Side-chain substitutions in a minibinder against the repressor Rex

A tyrosine in a loop marks the binding site on Rex, a redox-sensing transcriptional repressor from Roseiflexus sp. The rest of the site is mostly helical and combines nonpolar patches with charged side chains. The binder has 86 residues in four helices. All structures and effects on binding described here are computed, and none was measured in an experiment.

Target sequence: MDRMEEPPDVVIRRLPLYARSLRYLLQEGVESVSSQELGDRINVTAAQIRKDLSYFGEFGKQGIGYNVRKLLQQIEDILGLTREWPVAVVGIGHLGEAIARYEGFRQQGIRIAGLFDSNPSKIGTVIDGMTVQSIEEADRIIREQGIRLAIIAVPARSAQEVTDRLVMAGVRAILSYAPTVLQVPDGVWVRYIDPVAILHSMTYYLARDINSARHNSPES

Starting binder sequence: SDDDAGLTEAERRAKRRKELRMALTLEEMEAIFLYFLALHANHGHNLDHPEVRRVKNIVQEALDVLAPTDPHMRDLQAPFYEALKQ

Modelled complex:
Amino acid sequence: MDRMEEPPDVVIRRLPLYARSLRYLLQEGVESVSSQELGDRINVTAAQIRKDLSYFGEFGKQGIGYNVRKLLQQIEDILGLTREWPVAVVGIGHLGEAIARYEGFRQQGIRIAGLFDSNPSKIGTVIDGMTVQSIEEADRIIREQGIRLAIIAVPARSAQEVTDRLVMAGVRAILSYAPTVLQVPDGVWVRYIDPVAILHSMTYYLARDINSARHNSPES
Amino acid sequence: SDDDAGLTEAERRAKRRKELRMALTLEEMEAIFLYFLALHANHGHNLDHPEVRRVKNIVQEALDVLAPTDPHMRDLQAPFYEALKQ
């Protein structure tokens, strides 16, 4: 009946892209930006930007554009990024360590607040000033720190058991790099990232470029 | 197609950039970047290892194609090239 409808997931997924682009513009000293200019930077049409933002109220006027600082602040408020979200990382193999060290999460409102593993050779090691703790301590630390979001990078065989433990401790959102489907109760949100599958999808473009270079060799 | 046959080098790069941007989310690019870091470390930071080199080439190509027009991809590109100095 009105625009109080819940926004589609694809809109929620685009908002962080808008925020990140606006942060770069702010750092460059840009005071205002048209929806066309913003869209060109992130390959989104001006109409799509206006439609996406309309789910959350009226921002800017068509043909006038947006105040960069104000729009950024409004989007960050919508996404809850005005606070830091404490996050647990479980599974500190090479991928979990890379995740724990990645500074891009701080630009996305995430603070790594706990690192957990079951392997005795990992427990006690230090990553960016944080000590890897036993998974046996995770329940306590998750409750004490108010952790509701976790990233798992454990082997597929361990993923369900780790998930069950995290959910019981109060985690309600999970980003899983484990290549297996997780069973979770209602009210728990799970998102899957499979880097190998992503790489395989990209070989289509690489094969085309390599073949194009060979077929376009000049001596013909 | 026939339209591709008439394209300049710059036009082919622009078309490829658009195709990659339509095919990849930022989260997907972050995922393969982090996967490369993990794979590189797992093989002792040995860029001559065949699998490390293959994944490096995929990640590097995507970043180099997308970064000129995408500040999010530039934000990943710098730490990627820093990692190659290992």

Each variant is made from, and compared with, the best design so far, called the parent sequence. Substitutions are always in the binder, and target residues are labelled as such, as with the loop tyrosine, Rex Tyr102.

(1) This variant combines Leu26 to Trp, Glu30 to Trp and Thr69 to Tyr. In helix 2, Leu26 rests on Rex Leu17 and Arg20, while Glu30 forms a salt bridge with that arginine and hydrogen bonds with Rex Tyr102 and Gln108. Thr69, in a loop, grazes Rex Arg41. Predicted affinity falls sharply, and the parent sequence is kept. The binder can no longer be placed reliably, so there are no new contacts to interpret. Two neighbouring indoles may crowd the interface, but no single substitution can be blamed.

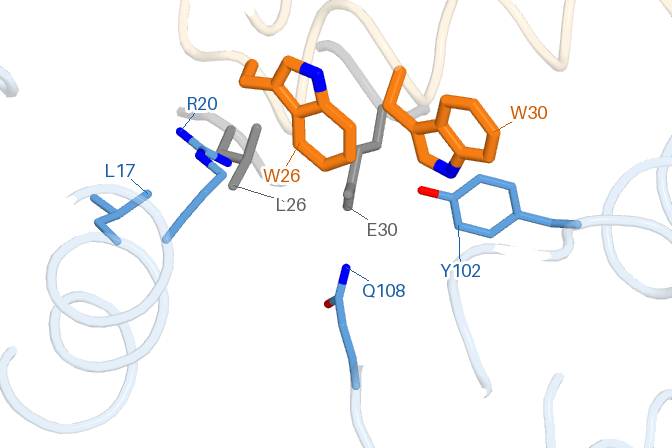
Leu26 to Trp and Glu30 to Trp, with old side chains in gray, new ones in orange, and Rex Leu17, Arg20, Tyr102 and Gln108 in blue. These views use one predicted model apiece and draw its polar contacts as dashes; the description keeps to bonds found in a majority of the models.

(2) Asn42 to Lys, Glu61 to Gln and His72 to Ala alter helices 2, 3 and 4, respectively. Asn42 touches Rex His94, Glu61 lies near the like-charged Rex Asp209, and His72 meets Rex Arg20 and Ser21, hydrogen bonding to the serine's backbone. Predicted affinity is higher, and all three are carried forward. Lys42 still touches Rex His94, Gln61 lies against Rex Leu206, and Ala72 fits against Rex Arg20 and Tyr24. Relief of charge repulsion and a smaller residue at 72 are both plausible causes.

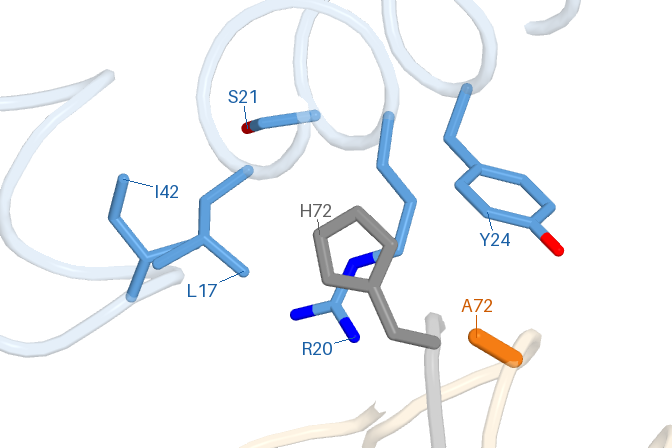
His72 to Ala, among Rex Leu17, Arg20, Ser21, Tyr24 and Ile42.

(3) Ala5 to Asp is made with Glu19 to Arg and Arg21 to Lys. Ala5, in a loop, has no lasting target contact. In helix 1, Glu19 pairs with Rex Arg208, and Arg21 brushes Rex Arg41 and Asn43. Predicted affinity is about the same, so the parent sequence stands. Arg19 loses the salt bridge and lies on Rex Tyr205, while the other two remain peripheral, suggesting that this ion pair is dispensable.

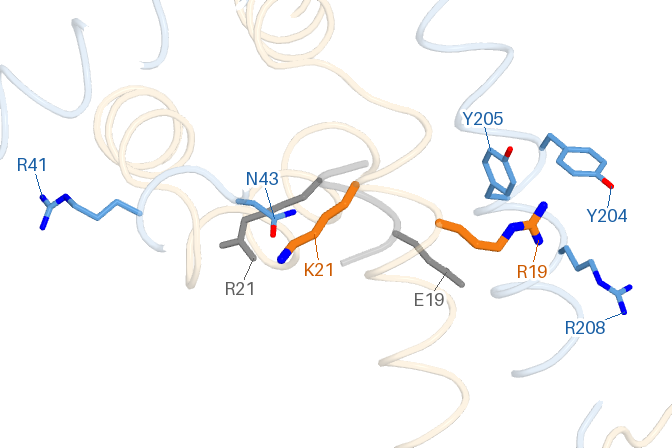
Glu19 to Arg and Arg21 to Lys, with Rex Arg41, Asn43, Tyr205 and Arg208.

(4) The substitutions are Leu26 to Phe and Leu37 to Val in helix 2, and Ala62 to Leu in helix 3. Leu26 contacts Rex Arg20, whereas Leu37 and Ala62 scarcely reach Rex Ala98 and Met202, respectively. The set is expected to help slightly and enters the parent sequence. Phe26 keeps the arginine contact, Val37 settles on Rex Ala98, and Leu62 covers Rex Met202 and Leu206. Binder Glu27 also gains a salt bridge to Rex Arg20. Fuller nonpolar packing probably contributes, though the credit cannot be divided.

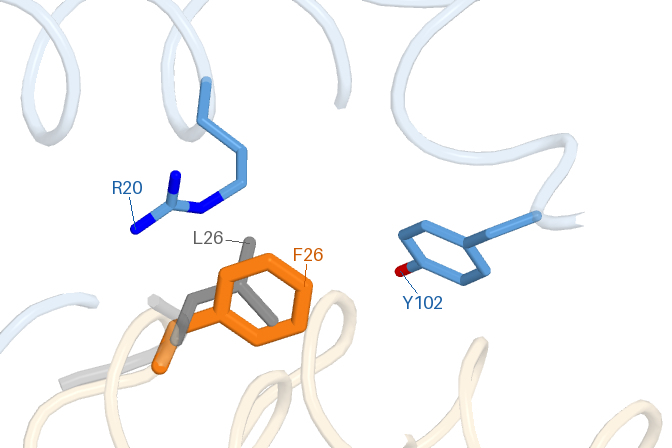
Leu26 to Phe, beside Rex Arg20 and Tyr102.

(5) Leu34 to Glu changes a helix 2 residue that sits against Rex Ala98, Tyr102 and Phe105. It is predicted to destabilize the complex and is not retained. Glu34 instead touches Rex Ile99 and hydrogen bonds to Rex Tyr177. That bond probably cannot repay the lost aromatic contacts and the cost of stripping water from a carboxylate.

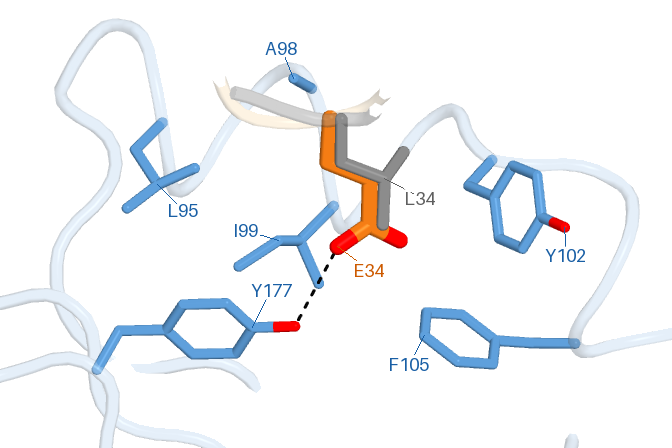
Leu34 to Glu, with Rex Leu95, Ala98, Ile99, Tyr102, Phe105 and Tyr177.

(6) Leu24 to Phe accompanies Tyr35 to Ala and Ala41 to Thr. Leu24, in a loop, touches Rex Met202. In helix 2, Tyr35 spans Rex Pro195, Val196 and Leu199, and Ala41 skims Rex His94. Predicted affinity is lower, leaving the parent sequence in place. Phe24 spreads over Rex Ser201, Met202 and Tyr205, Thr41 stays marginal, and Ala35 reaches only Rex Pro195. Removing the tyrosine ring from a nonpolar patch is the likeliest cause, although it is not tested alone.

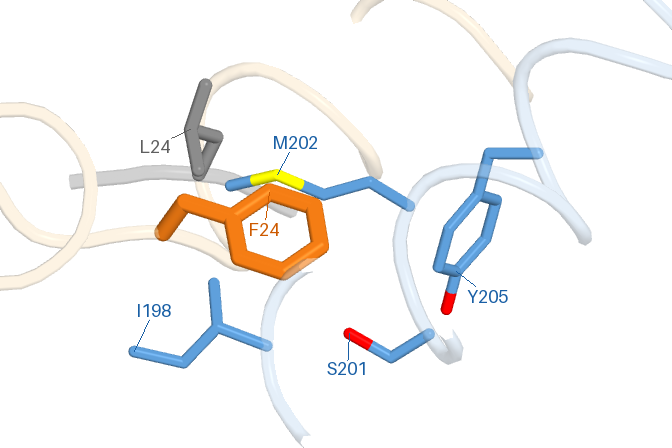
Leu24 to Phe, near Rex Ile198, Ser201, Met202 and Tyr205.

(7) This variant carries Arg16 to Lys, Glu30 to Ile and Ala72 to Tyr. Arg16, in helix 1, forms a salt bridge with Rex Asp209, Glu30 hydrogen bonds to Rex Tyr102, and Ala72 adjoins Rex Arg20 and Tyr24. Together they are expected to hurt, and none is kept. Lys16 loses the bridge and approaches the positive Rex Arg208, and Ile30 touches the tyrosine without bonding to it. Tyr72 hydrogen bonds to the backbone of Rex Leu17, Arg20 and Ser21 but leaves Rex Tyr24. Repulsion, lost polar contacts or bulk at 72 could each be responsible.

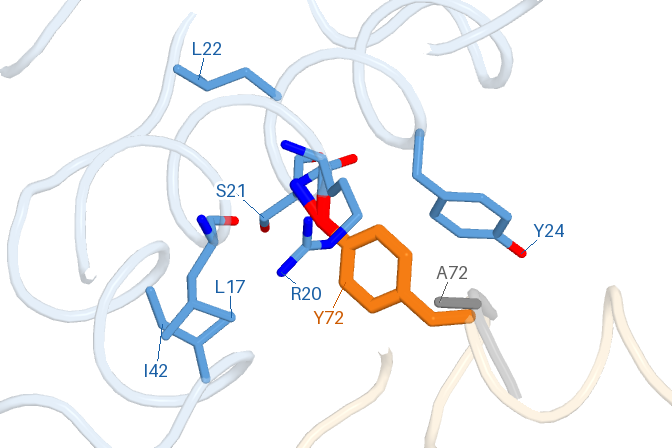
Ala72 to Tyr, among Rex Leu17, Arg20, Ser21 and Tyr24.

(8) Arg16 to His alters only the residue paired with Rex Asp209. Predicted affinity hardly moves, and the parent sequence keeps arginine. His16 lies against Rex Tyr205 and Asp209 and hydrogen bonds to the tyrosine's backbone. Either these contacts offset the lost salt bridge, or the bridge contributes little.

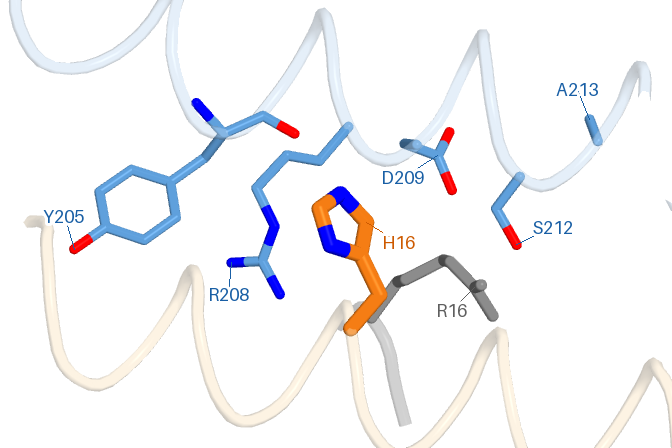
Arg16 to His, with Rex Tyr205, Arg208 and Asp209.

(9) Asp75 to Asn neutralizes a helix 4 residue that touches and hydrogen bonds to Rex Tyr24. With predicted affinity essentially unchanged, the substitution is set aside. Asn75 makes no persistent target contact, so the original bond appears to be worth little, perhaps because water competes for it.

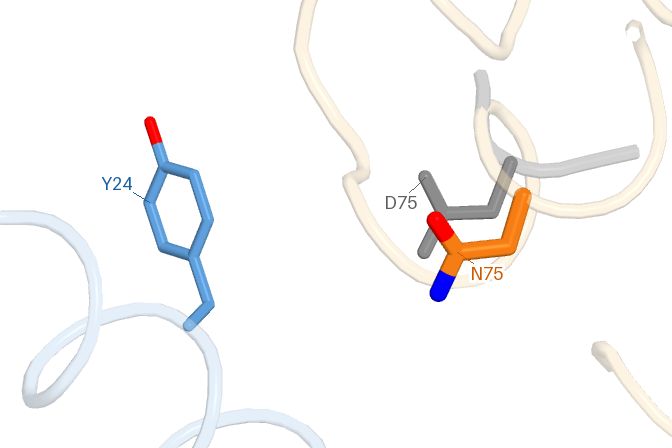
Asp75 to Asn, shown with Rex Tyr24.

(10) Ile32 to Ala shortens a helix 2 side chain lying on Rex Pro195, Ile198 and Leu199. The change is expected to be roughly neutral and is not adopted. Ala32 contacts Rex Leu199 and Met202, while binder Met29 also reaches that methionine and binder Glu27 meets Rex Ile193. Such repacking may compensate for the missing bulk.

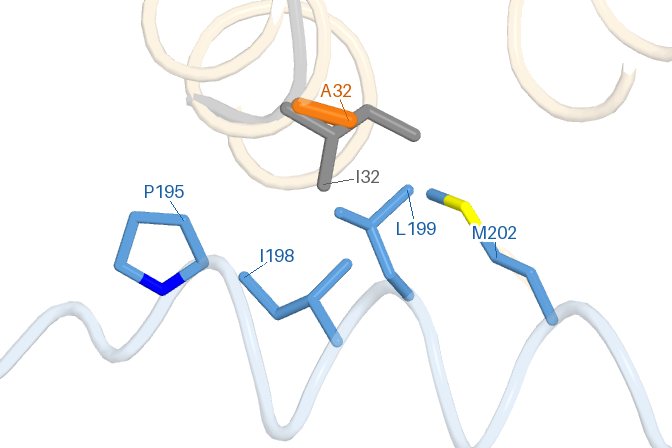
Ile32 to Ala, with Rex Pro195, Ile198, Leu199 and Met202.

(11) Glu27 to Phe replaces the helix 2 carboxylate paired with Rex Arg20. Predicted affinity stays about level, and the parent sequence is unaltered. Phe27 rests on Rex Pro16 and Leu17, apparently trading an ion pair for nonpolar contact of similar value.

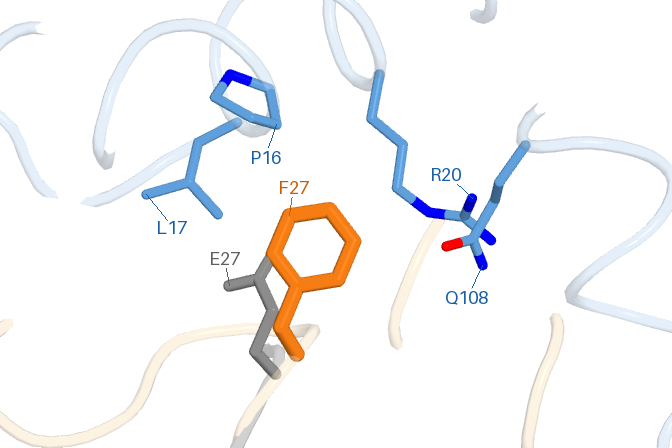
Glu27 to Phe, near Rex Pro16, Leu17, Arg20 and Gln108.

(12) Lys42 to Glu reverses the charge beside Rex His94. The complex is predicted to be about as stable as before, and lysine stays. Glu42 touches the same histidine. This apparent indifference to charge suggests that the gain in variant 2 does not come from a positive charge here.

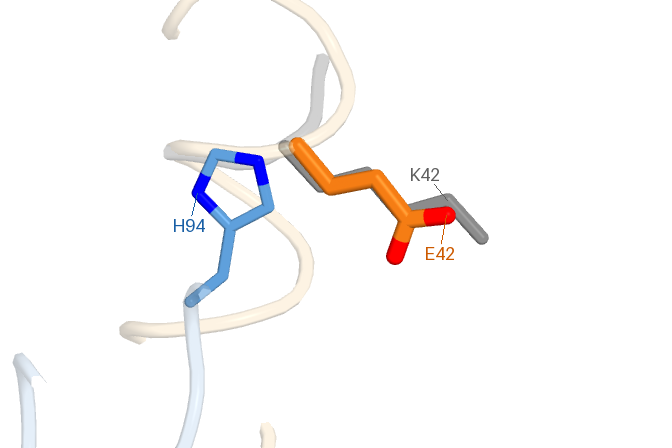
Lys42 to Glu, beside Rex His94.

(13) Arg16 to Leu puts a nonpolar residue in place of the salt-bridge partner of Rex Asp209. Predicted affinity rises slightly, and leucine joins the parent sequence. Leu16 lies against Rex Tyr205 and Asp209, while binder Arg12 takes over the bridge and contacts Rex Ser212 and Ala213. Since histidine reaches the same residues without benefit, the gain may reflect leucine's greater hydrophobicity or the recruitment of Arg12.

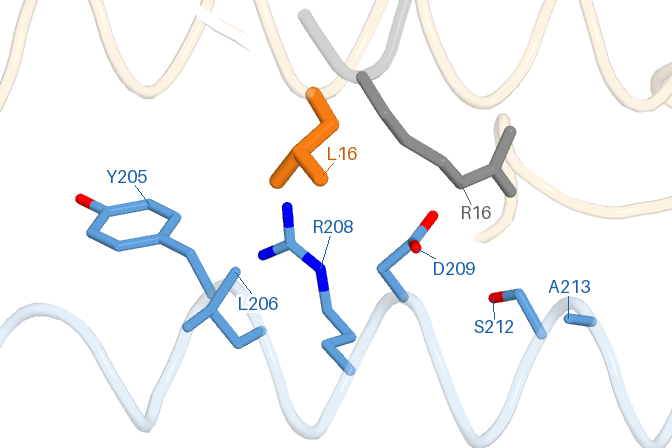
Arg16 to Leu, with Rex Tyr205, Asp209, Ser212 and Ala213.

(14) Glu19 to Ala is combined with Ile32 to Val and Phe33 to His. Glu19 touches Rex Tyr205 and pairs with Rex Arg208, Ile32 covers Rex Pro195, Ile198 and Leu199, and its neighbour Phe33 meets Rex Tyr102. Little change in affinity is predicted, and the parent sequence holds. Ala19 and Val32 preserve their packing, but His33 has no stable partner and the salt bridges from binder positions 12 and 19 disappear. The contacts do not explain why these losses cost so little.

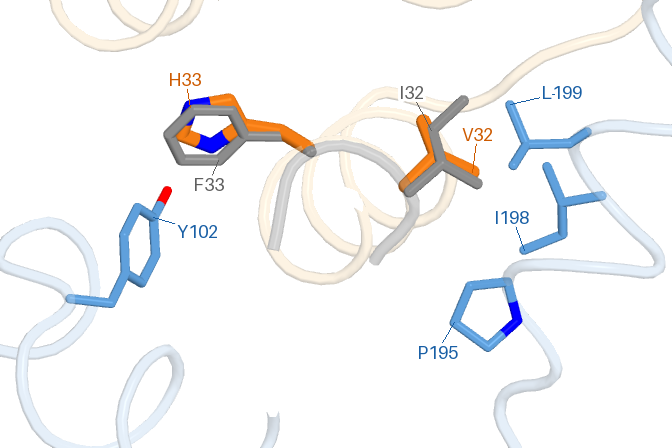
Ile32 to Val and Phe33 to His, with Rex Tyr102, Pro195, Ile198 and Leu199.

The best design overall is variant 13, which differs from the start by Leu16, Phe26, Val37, Lys42, Gln61, Leu62 and Ala72. Its interface is modelled with confidence, and its predicted affinity is far higher than that of the starting binder.

Final binder sequence: SDDDAGLTEAERRAKLRKELRMALTFEEMEAIFLYFVALHAKHGHNLDHPEVRRVKNIVQQLLDVLAPTDPAMRDLQAPFYEALKQ

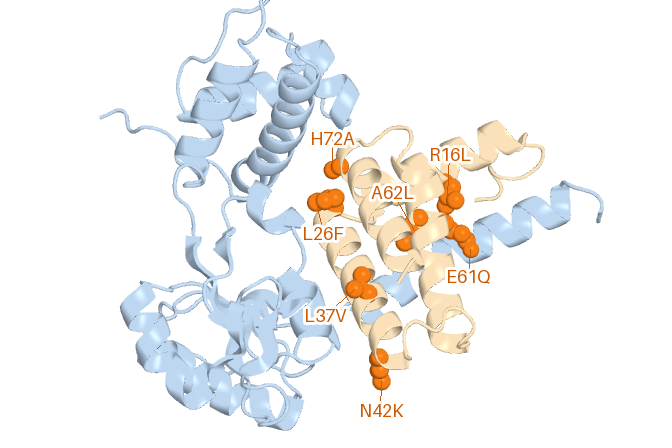
The whole final complex, with Rex in pale blue, the binder in pale orange, and side chains that differ from the start as orange spheres.

The predictions favor a largely nonpolar interface carried by binder helices 2 and 3. The clearest preference is for leucine over a carboxylate at 34, against Rex Ala98, Tyr102 and Phe105. Grouped substitutions point less firmly to an aromatic residue at 35 over Rex Pro195, Val196 and Leu199, leucine at 62 on Rex Met202 and Leu206, and phenylalanine and valine at 26 and 37. They also suggest a neutral residue at 61 and a small one at 72. Leucine at 16 is slightly favored, with binder Arg12 pairing with Rex Asp209. Positions 19, 27, 32, 33, 42 and 75 tolerate the replacements tried. The models argue against an acid at 34 and, more tentatively, against truncating Tyr35, placing tryptophans at both 26 and 30, giving up the hydrogen bond from Glu30 to Rex Tyr102, or adding bulk at 72.